# Side-Chain Substitutions in a Helical Minibinder Against a GNAT Domain from Succinivibrio

The surface covered by the binder is the face of a β-sheet, largely greasy, with charged residues along its edges and in the neighbouring loops. It belongs to an acetyltransferase (GNAT) domain-containing protein from Succinivibrio; enzymes of this family typically transfer an acetyl group from acetyl-coenzyme A. The binder is a 67-residue helical minibinder. Nothing here was measured: the structures and all effects on binding are model predictions.

Target sequence: MLNQNIISKEEHLVYCKNLTKDKSNLVYRVSINKIPCGVINYTKLDYTNKTGEFGIYVLDKSRRIGICVGRLAIYYYFEVLNFSELRIRVLSSNKRAILYFEKLLFFSAPYLYKKEFIINGSSIDIIHYSMSYRHWNNVVKNRYMDTICHNSFIVDEKPENIYYQKSPLTI

Starting binder sequence: MEKRYREVIIVILENGVWRAVFLFSSGKYTKEEYKKALEEIKKELLKYPDYHPELLKFVENQLKELS

Backbone model:
């Protein structure tokens, strides 16, 4: 056990380095305490209708890290980017992602579009989730507040033109 | 049947893109491995160019930056 500042170890510095130059497709390398741990993306961003899609890939499937990054990223989407609706697509075969979005991020019941995703035998389908700002603000945000209050989420929008580089420490 | 597979294929390809981005940006992929992964995904995306044009554009931009 580290003998100093373990007391603050429950506080994570989540640093997001922009990897894109396209406002409709924001992709970030995510580091926790300076160690790369995943990628988050906000795609299909519509700044007129304030809608977008979210994806997350975390190398360490640690439930704790995934919860921290995901909740902070969704908070950022609604409260900093000021968007009104968030959409997510999950393959039905990805049981871990289904549990994550439903039980850990508190997305409501899966949303199946009426027309296209029929399980026919053992095929893989897409599960659609969505969250409106109203549902976020009235229900979900309070469930995230412990994570939000105890962790830092830093977004560095200056994209790197080249190859992997050390991320700068945030201010 | 074809409709079902198109939607699933696009999501699989997208997941592949984000995996490749992570592996490269974390130092687990070399530049050549990343480029090869994206070129293979691009080839498949071009079979369905209208299904996720933003993803295709992202992949193309990444490959341009690597050249």
């Amino acid at each position: 056990m580290l003998n100093q500042n373990i007391i603050s170890k429950e506080e994570h510095l989540v640093y997001c380095k922009n990897l894109t130059k396209d406002k409709s497709n924001l992709v970030y390398r995510v580091s926790i305490n300076k160690i790369p741990c995943g990628v988050i993306n906000y795609t299909k961003l519509d700044y007129t209708n304030k809608t977008g899609e979210f994806g997350i890939y975390v190398l360490d499937k640690s439930r704790r890290i995934g919860i921290c990054v995901g909740r902070l990223a969704i908070y950022y989407y609604f409260e900093v980017l000021n968007f009104s609706e968030l959409r997510i697509r999950v393959l039905s075969s990805n049981k871990r992602a289904i549990l994550y979005f439903e039980k850990l991020l508190f997305f409501s019941a899966p949303y199946l579009y009426k027309k296209e995703f029929i399980i026919n035998g053992s095929s893989i389908d897409i599960i659609h989730y969505s969250m409106s700002y109203r549902h976020w603000n009235n229900v979900v945000k309070n469930r995230y507040m412990d994570t939000i209050c105890h962790n830092s989420f830093i977004v560095d929008e200056k994209p790197e033109n080249i190859y992997y580089q050390k991320s700068p420490l945030t201010i | 049947m074809e409709k079902r597979y198109r939607e699933v294929i696009i999501v699989i390809l997208e997941n592949g893109v984000w995996r490749a981005v992570f592996l490269f940006s974390s130092g687990k992929y070399t530049k050549e491995e990343y480029k090869k992964a994206l070129e293979e995904i691009k080839k498949e995306l071009l079979k369905y160019p209208d299904y996720h044009p933003e993803l295709l554009k992202f992949v193309e931009n990444q490959l341009k930056e690597l050249s």

In the starting model, the binder's first helix supplied most of the interface. Its Val8, Val11 and Ile12 lay over target residues Leu91, Ile124 and Ile126, while Trp18, Val21 and Phe22 covered a second patch around Val27, Val39 and Tyr57. Glu14 paired with target Arg89, although target Glu53 was also near. From the third helix, Phe58 rested on target Thr20 and Val27, and Glu65 paired with target Lys21.

Every substitution below is in the binder. Each step was compared with the parent, meaning the best design so far, and a variant became the new parent only if it was predicted to be better.

## 1. Glu7 to Val and Glu54 to Pro

Glu7 made only slight contact with target Ile126. The side chain of Glu54 hydrogen-bonded to the backbone of target Lys44. Together, the substitutions were predicted to be strongly damaging, and the parent was kept. The model could not place the variant reliably, so no new contacts can be described. Proline cannot replace glutamate's charged, hydrogen-bonding side chain, which may have contributed, but the two effects cannot be separated.

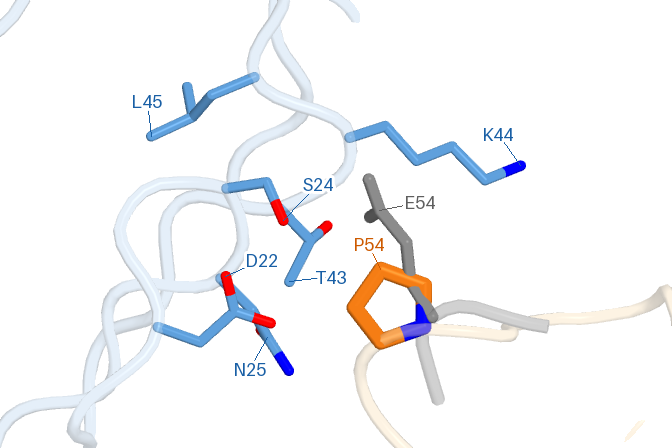
Glu54 to Pro, laid onto the earlier design's pose: old side chain gray, new one orange, and target residues, including Asn25 and Lys44, blue. In every panel, a dashed line is a polar contact in that particular model; only those that persist from model to model count as bonds in the text.

## 2. Glu14 to Arg, Phe22 to Arg and Glu54 to Asp

Glu14 formed the salt bridge with target Arg89, Phe22 covered target Cys37, Gly38, Val39, Tyr57 and Leu59, and Glu54 held its hydrogen bond to Lys44. This triple substitution was predicted to be strongly damaging, so the parent stayed. No trustworthy pose was obtained. Placing positive charge opposite Arg89 and in a mostly apolar patch is a likely problem, though no single substitution can be blamed.

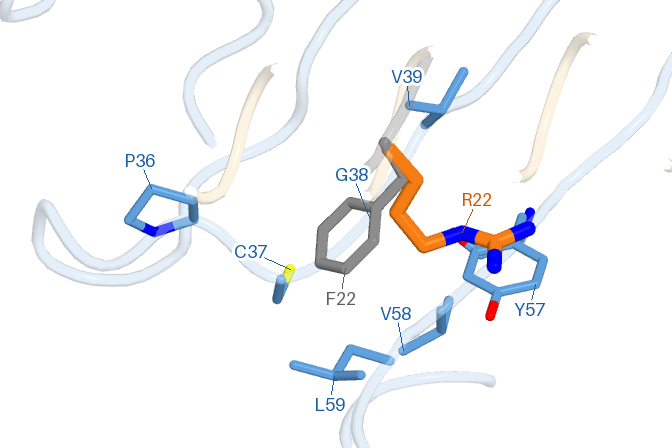
Phe22 to Arg, laid onto the earlier design's pose, with target Cys37, Val39, Tyr57 and Leu59 among the residues drawn.

## 3. Phe22 to His

Here Phe22 was changed alone, from the same contacts with target Cys37, Gly38, Val39, Tyr57 and Leu59. Histidine was predicted to be strongly damaging, and the parent did not change. The variant's placement was too uncertain to interpret. Histidine is also aromatic but more polar, which probably suits this greasy patch poorly.

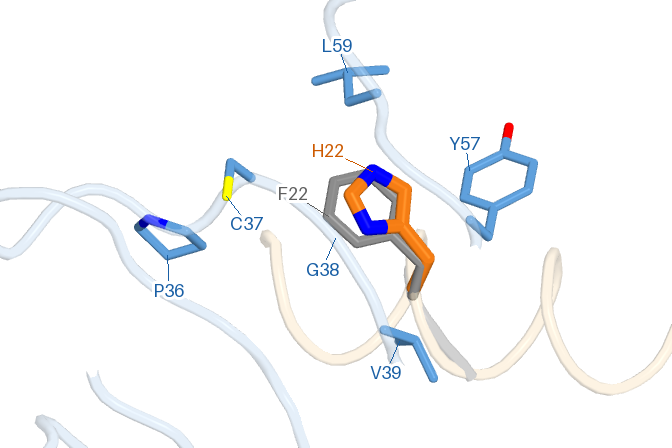
Phe22 to His, laid onto the earlier design's pose, with target Cys37, Gly38, Val39, Tyr57 and Leu59 among the residues drawn.

## 4. Trp18 to Ile

Trp18 lay against target Val27, Asn41 and Thr43. Isoleucine was predicted to be tolerated, with essentially no change, and the parent was retained. Ile18 kept Asn41 and exchanged the other two contacts for Val39 and Tyr57. Nearby, Glu14 gained a hydrogen bond to target Asn41, His52 reached Thr43 and Lys57 reached Asp22. A smaller apolar side chain apparently still found enough surface to cover.

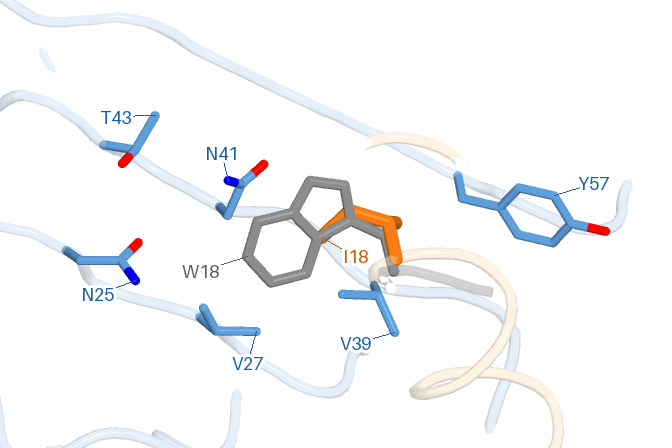
Trp18 to Ile, with target Val27, Val39, Asn41, Thr43 and Tyr57 among the residues drawn.

## 5. Lys28 to Ile

Lys28, in the loop after the first helix, only grazed target Leu59. Its replacement by isoleucine was predicted to be damaging, though not drastically, and the parent remained in place. Ile28 made no lasting contact with the target. The substitution removed a positive charge without adding apolar contact, but the contacts do not explain the loss fully.

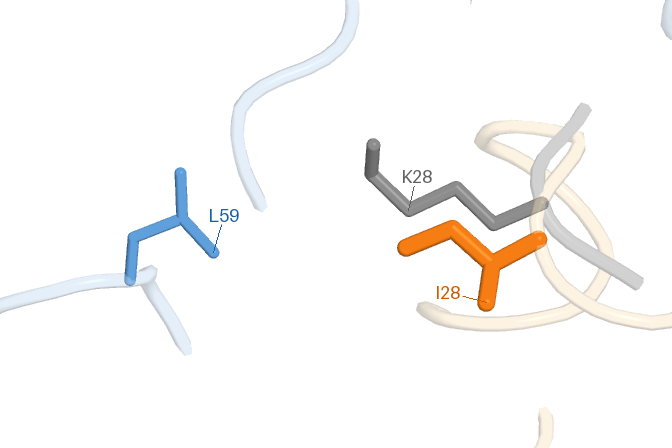
Lys28 to Ile, with target Leu59.

## 6. Ser25 to Lys and Glu65 to Lys

Ser25 sat against target Arg29, and Glu65 formed a salt bridge with target Lys21. The pair was predicted to be strongly damaging; the parent carried on unchanged. The variant had no dependable pose. Both new lysines would bring positive charge towards a positively charged target residue, so repulsion is a reasonable inference, without showing which position mattered more.

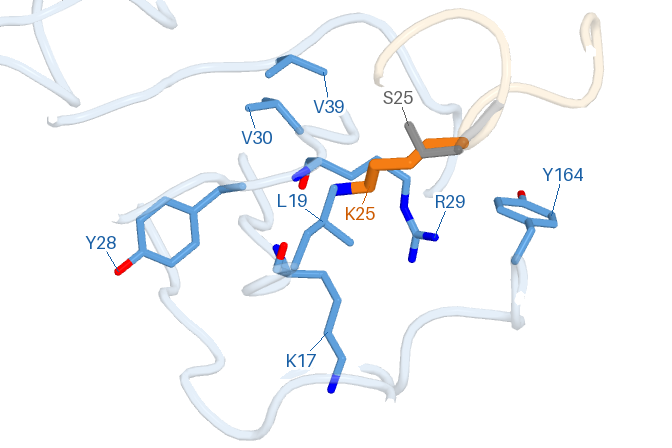
Ser25 to Lys, laid onto the earlier design's pose, with target Leu19, Arg29 and Val39 among the residues drawn.

## 7. Glu2 to Asp, Val8 to Ile and Val21 to Leu

Glu2 had no stable target contact, Val8 touched Ile124, and Val21 touched Val39. The combination was predicted to be advantageous, and all three substitutions passed into the new parent. Asp2 now met target Phe117, Ile8 spanned Phe117, Ile119, Ile124 and Ile126, and Leu21 added Leu19 to Val39. Glu7, Trp18 and Phe22 also gained contacts, with Ile126, Tyr57 and Val58 respectively. The larger apolar side chains at 8 and 21 plausibly helped, but their shares were not isolated.

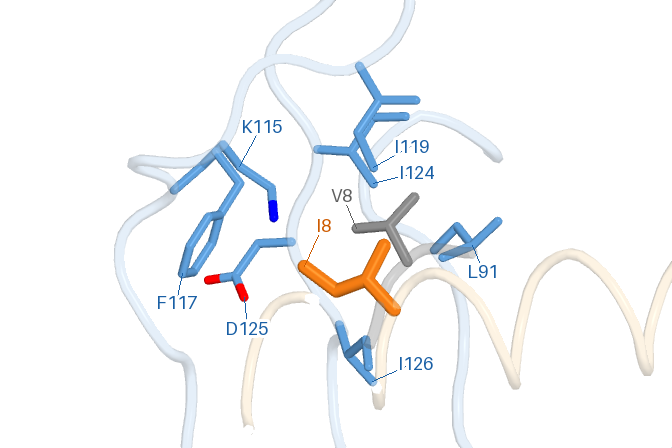
Val8 to Ile, with target Phe117, Ile119, Ile124 and Ile126 among the residues drawn.

## 8. Ser25 to Asn and Glu54 to Asp

In the new parent, Ser25 still lay on target Arg29, while Glu54 packed against target Asn25 and hydrogen-bonded to it through its own backbone. The pair was predicted to be strongly damaging, so neither substitution was kept. Asn25 of the binder preserved the Arg29 contact, whereas Asp54 had only faint contact with target Ser24 and Asn25. Aspartate's shorter side chain may reach less well, but the two changes were not tested apart.

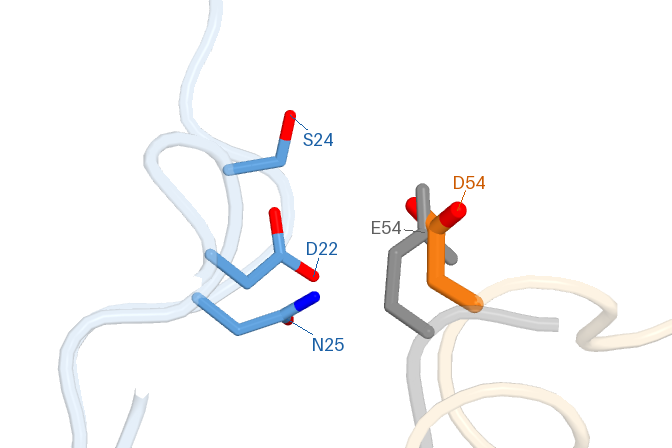
Glu54 to Asp, with target Asp22, Ser24 and Asn25.

## 9. Tyr5 to Phe

Tyr5 rested on target Phe117 and Ile119. Phenylalanine, which differs only by lacking the hydroxyl group, was predicted to be strongly damaging, and the parent held. Phe5 kept Ile119 but lost Phe117, while Arg4 gained a hydrogen bond to the backbone of target Lys115. The lost contact fits the direction of the result, but does not account for its size.

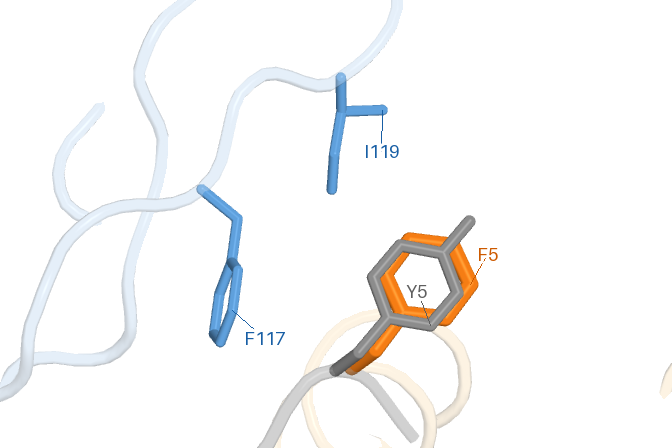
Tyr5 to Phe, with target Phe117 and Ile119.

## 10. Arg4 to His and Arg19 to Phe

Arg4 lay over target Tyr113 and Phe117 and formed a salt bridge with Asp125; Arg19 lay against Tyr57. This pair was predicted to be strongly damaging, leaving the parent as it was. The model did not settle on a usable pose. Histidine carries positive charge less reliably than arginine, so a weaker pairing with Asp125 is one possible cause, with the effect of Phe19 unresolved.

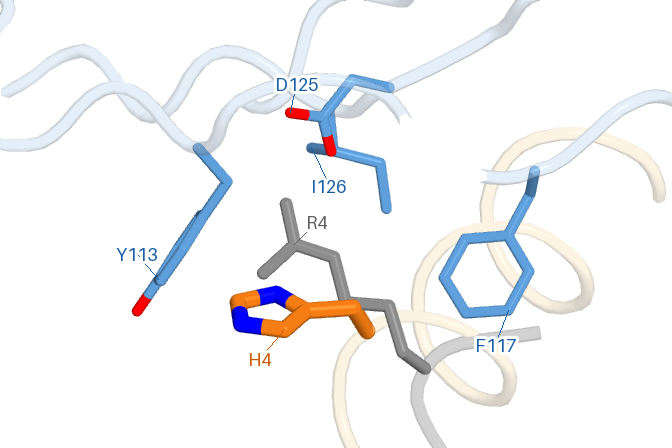
Arg4 to His, laid onto the earlier design's pose, with target Tyr113, Phe117 and Asp125 among the residues drawn.

## 11. Arg4 to Gly and Lys28 to Trp

Arg4 again started from its contacts with target Tyr113, Phe117 and Asp125, and Lys28 from its slight contact with Leu59. Together the changes were predicted to be strongly damaging, and the parent was not replaced. Gly4 kept only a trace of contact with Phe117, and Trp28 moved onto target Ser167. The whole pose shifted: Val11 lost Ile126, Trp18 lost Tyr57 and Leu21 lost Val39, while Phe22 gained Arg29, Pro36 and Val39. Losing arginine's charge and bulk probably hurt, but Trp28 may have contributed.

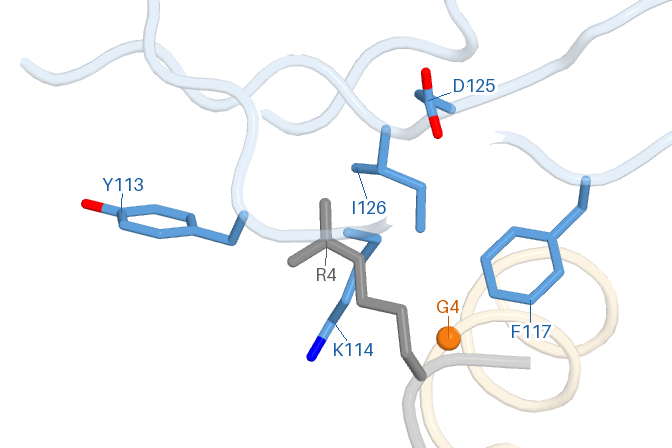
Arg4 to Gly, with target Tyr113, Phe117 and Asp125 among the residues drawn.

## 12. Trp18 to Arg and Ser25 to Lys

Trp18 now covered target Val27, Asn41 and Tyr57, and Ser25 lay on Arg29. The double substitution was predicted to be strongly damaging; the parent was unaffected. Its pose could not be trusted. Arg18 would put charge where an apolar side chain had been, and Lys25 would face Arg29 with like charge. Either could contribute.

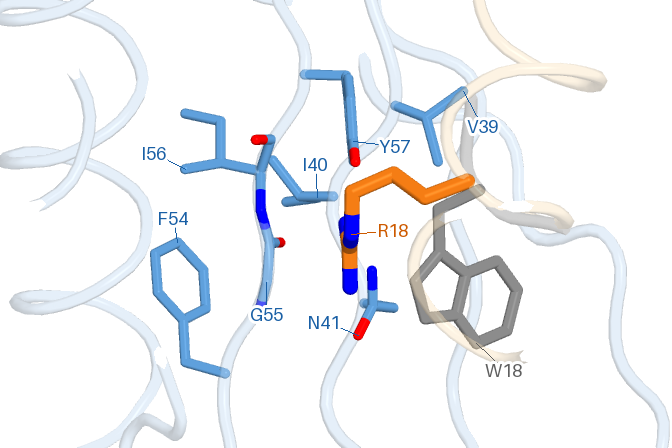
Trp18 to Arg, laid onto the earlier design's pose, with target Val39, Asn41 and Tyr57 among the residues drawn.

## 13. Asn15 to Asp

Asn15 made a hydrogen bond to target Tyr57 through its own backbone. Aspartate was predicted to be tolerated, neither better nor worse to any clear degree, and the parent kept Asn15. Asp15 both hydrogen-bonded to and packed against Tyr57, while Glu54 lost its backbone hydrogen bond to target Asn25. The gain and the loss may roughly offset each other.

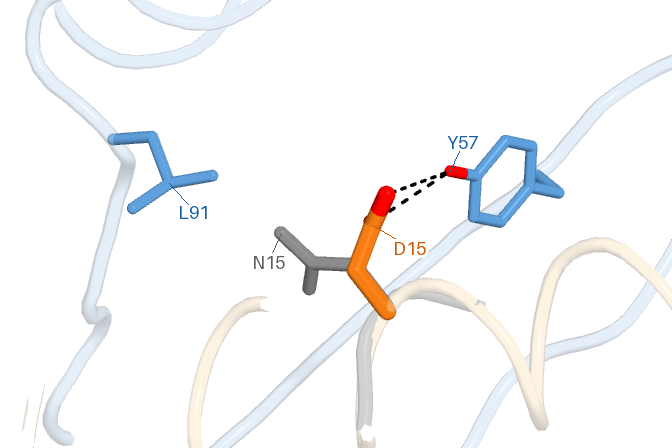
Asn15 to Asp, with target Tyr57 and Leu91.

## 14. Phe58 to Leu

Phe58, on the third helix, covered target Thr20 and Val27. Leucine was predicted to be strongly damaging, and the parent stood. Leu58 kept Thr20 but exchanged Val27 for Asn25. Elsewhere, Trp18 lost Tyr57; Phe22 lost Val58 but gained Pro36 and Val39; and Phe24 reached Ile162. Leucine's smaller, non-aromatic side chain probably fills this site less well.

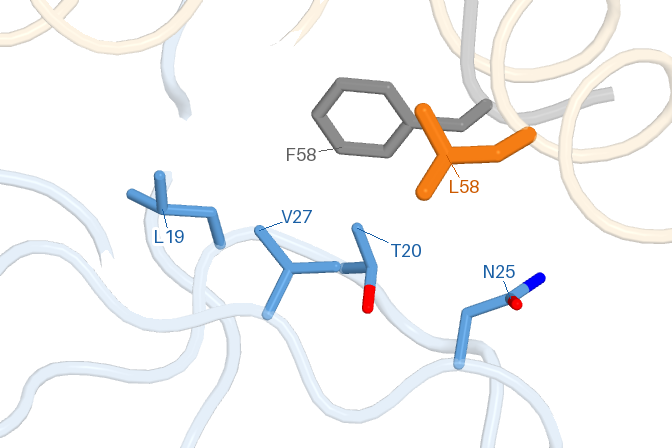
Phe58 to Leu, with target Leu19, Thr20, Asn25 and Val27.

## 15. Asp2 to Glu, Arg4 to Leu and Ile8 to Leu

Asp2 touched target Phe117, Arg4 engaged Tyr113, Phe117 and Asp125, and Ile8 covered Phe117, Ile119, Ile124 and Ile126. The set was predicted to be strongly damaging, and none of it was adopted. Glu2 lost stable contact. Leu4 lay on Lys115 and Phe117 without the salt bridge, and Leu8 gained Leu91 but lost Ile124 and Ile126. Val11 and Ile12 also lost Arg89 and Leu91, respectively. The missing charge pair is a plausible factor, but not an isolated one.

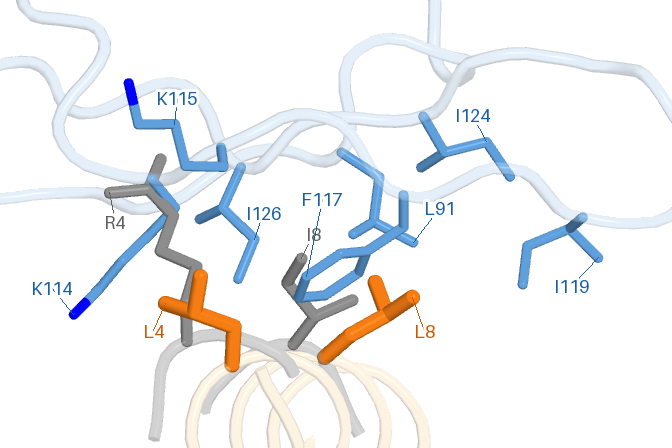
Ile8 to Leu and Arg4 to Leu, with target Leu91, Lys115, Phe117, Ile124 and Ile126 among the residues drawn.

## 16. Asp2 to Val, Glu7 to Tyr and His52 to Trp

Asp2 touched target Phe117, Glu7 paired with Arg89 and lay on Ile126, and His52 had marginal contact with Lys44. The triple change was predicted to be strongly damaging, so the parent persisted. No contacts could be assigned with confidence. Tyr7 cannot supply glutamate's negative charge to Arg89, which may matter, but the other two changes cloud the inference.

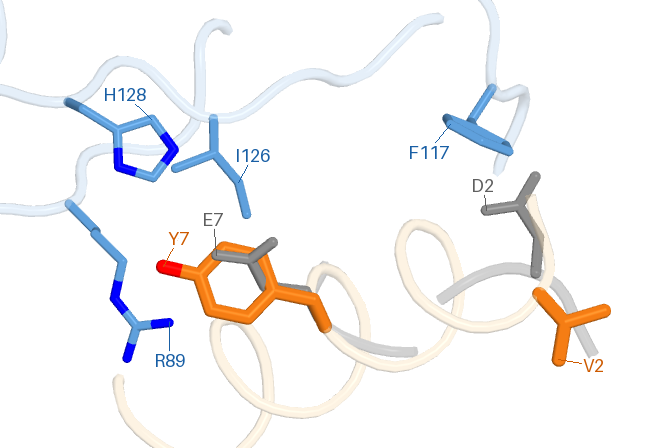
Glu7 to Tyr and Asp2 to Val, laid onto the earlier design's pose, with target Arg89, Phe117, Ile126 and His128.

## 17. Phe22 to Leu and His52 to Thr

Phe22 covered target Cys37, Gly38, Tyr57, Val58 and Leu59; His52 still had only marginal contact with Lys44. The pair was predicted to be advantageous, and both substitutions entered the new parent. Leu22 exchanged Val58 for Val39 and kept the rest, while Thr52 had no stable contact. Ile8 gained Leu91 and Asp125, and Glu14 gained a hydrogen bond to Asn41, but Val11 lost Arg89 and Ile126, and Ile12 lost Leu91. Leucine keeps position 22 apolar, which probably suits the patch, although the contribution of Thr52 is unknown.

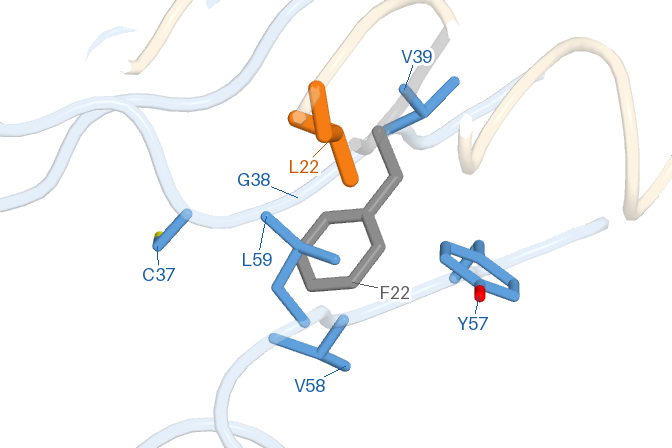
Phe22 to Leu, with target Cys37, Gly38, Val39, Tyr57, Val58 and Leu59.

## 18. Ser26 to Val

Ser26 had only a light touch on target Leu59. Valine was predicted to be advantageous, and it was carried into the parent. Val26 rested on target Cys37. Val11 regained Arg89 and Ile126, and Asn15 gained a hydrogen bond to Tyr57 in place of packing there; Ile8 lost Leu91 and Glu14 lost its hydrogen bond to Asn41. Replacing a small polar side chain with an apolar one likely improved the fit to this patch.

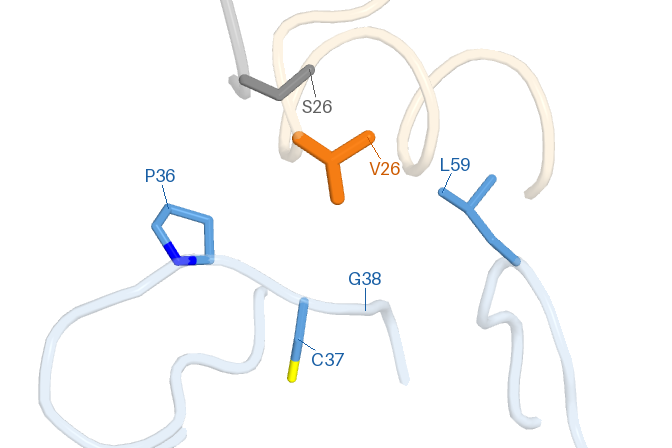
Ser26 to Val, with target Pro36, Cys37, Gly38 and Leu59.

## The best design

The design from step 18 was the best overall and was predicted to be far better than the start. It combines Glu2 to Asp, Val8 to Ile, Val21 to Leu, Phe22 to Leu, Ser26 to Val and His52 to Thr, and its interface was modelled with confidence.

Final binder sequence: MDKRYREIIIVILENGVWRALLLFSVGKYTKEEYKKALEEIKKELLKYPDYTPELLKFVENQLKELS

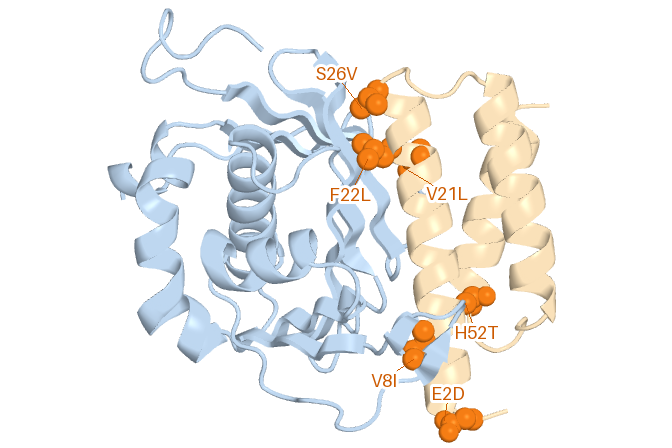
The whole final complex, with the target pale blue, the binder pale orange and the side chains that differ from the start shown as orange spheres.

## What this target wants from a binder

The predictions favor a first helix with an apolar face. Positions 8, 11 and 12 cover target Leu91, Ile124 and Ile126, and isoleucine at 8 belonged to an advantageous set. Positions 21, 22 and 26 serve the patch around Val39, Cys37 and Tyr57, where leucine, leucine and valine are favored. Only the valine was tested alone. At 22, histidine alone was strongly damaging, and arginine failed as part of a set, so polar or charged side chains are best avoided there.

Position 18 accepts tryptophan or isoleucine; arginine is doubtful, having been tested only alongside another change. Two aromatic residues look far less replaceable: Tyr5, near Phe117 and Ile119, and Phe58, near Thr20 and Val27. Even their close relatives, phenylalanine and leucine respectively, were strongly damaging.

Charge should complement the target's edges. Arginine at 4 suits Asp125, and every set that replaced it fared badly; glutamate at 7 and 14 suits Arg89. Lysine at 25, opposite Arg29, appeared only in failing pairs, so serine is the safer choice. Glutamate at 54 is likewise preferred to aspartate or proline, and lysine at 28 to isoleucine. Except for lysine 28 over isoleucine, these charge lessons rest on combined substitutions and remain provisional.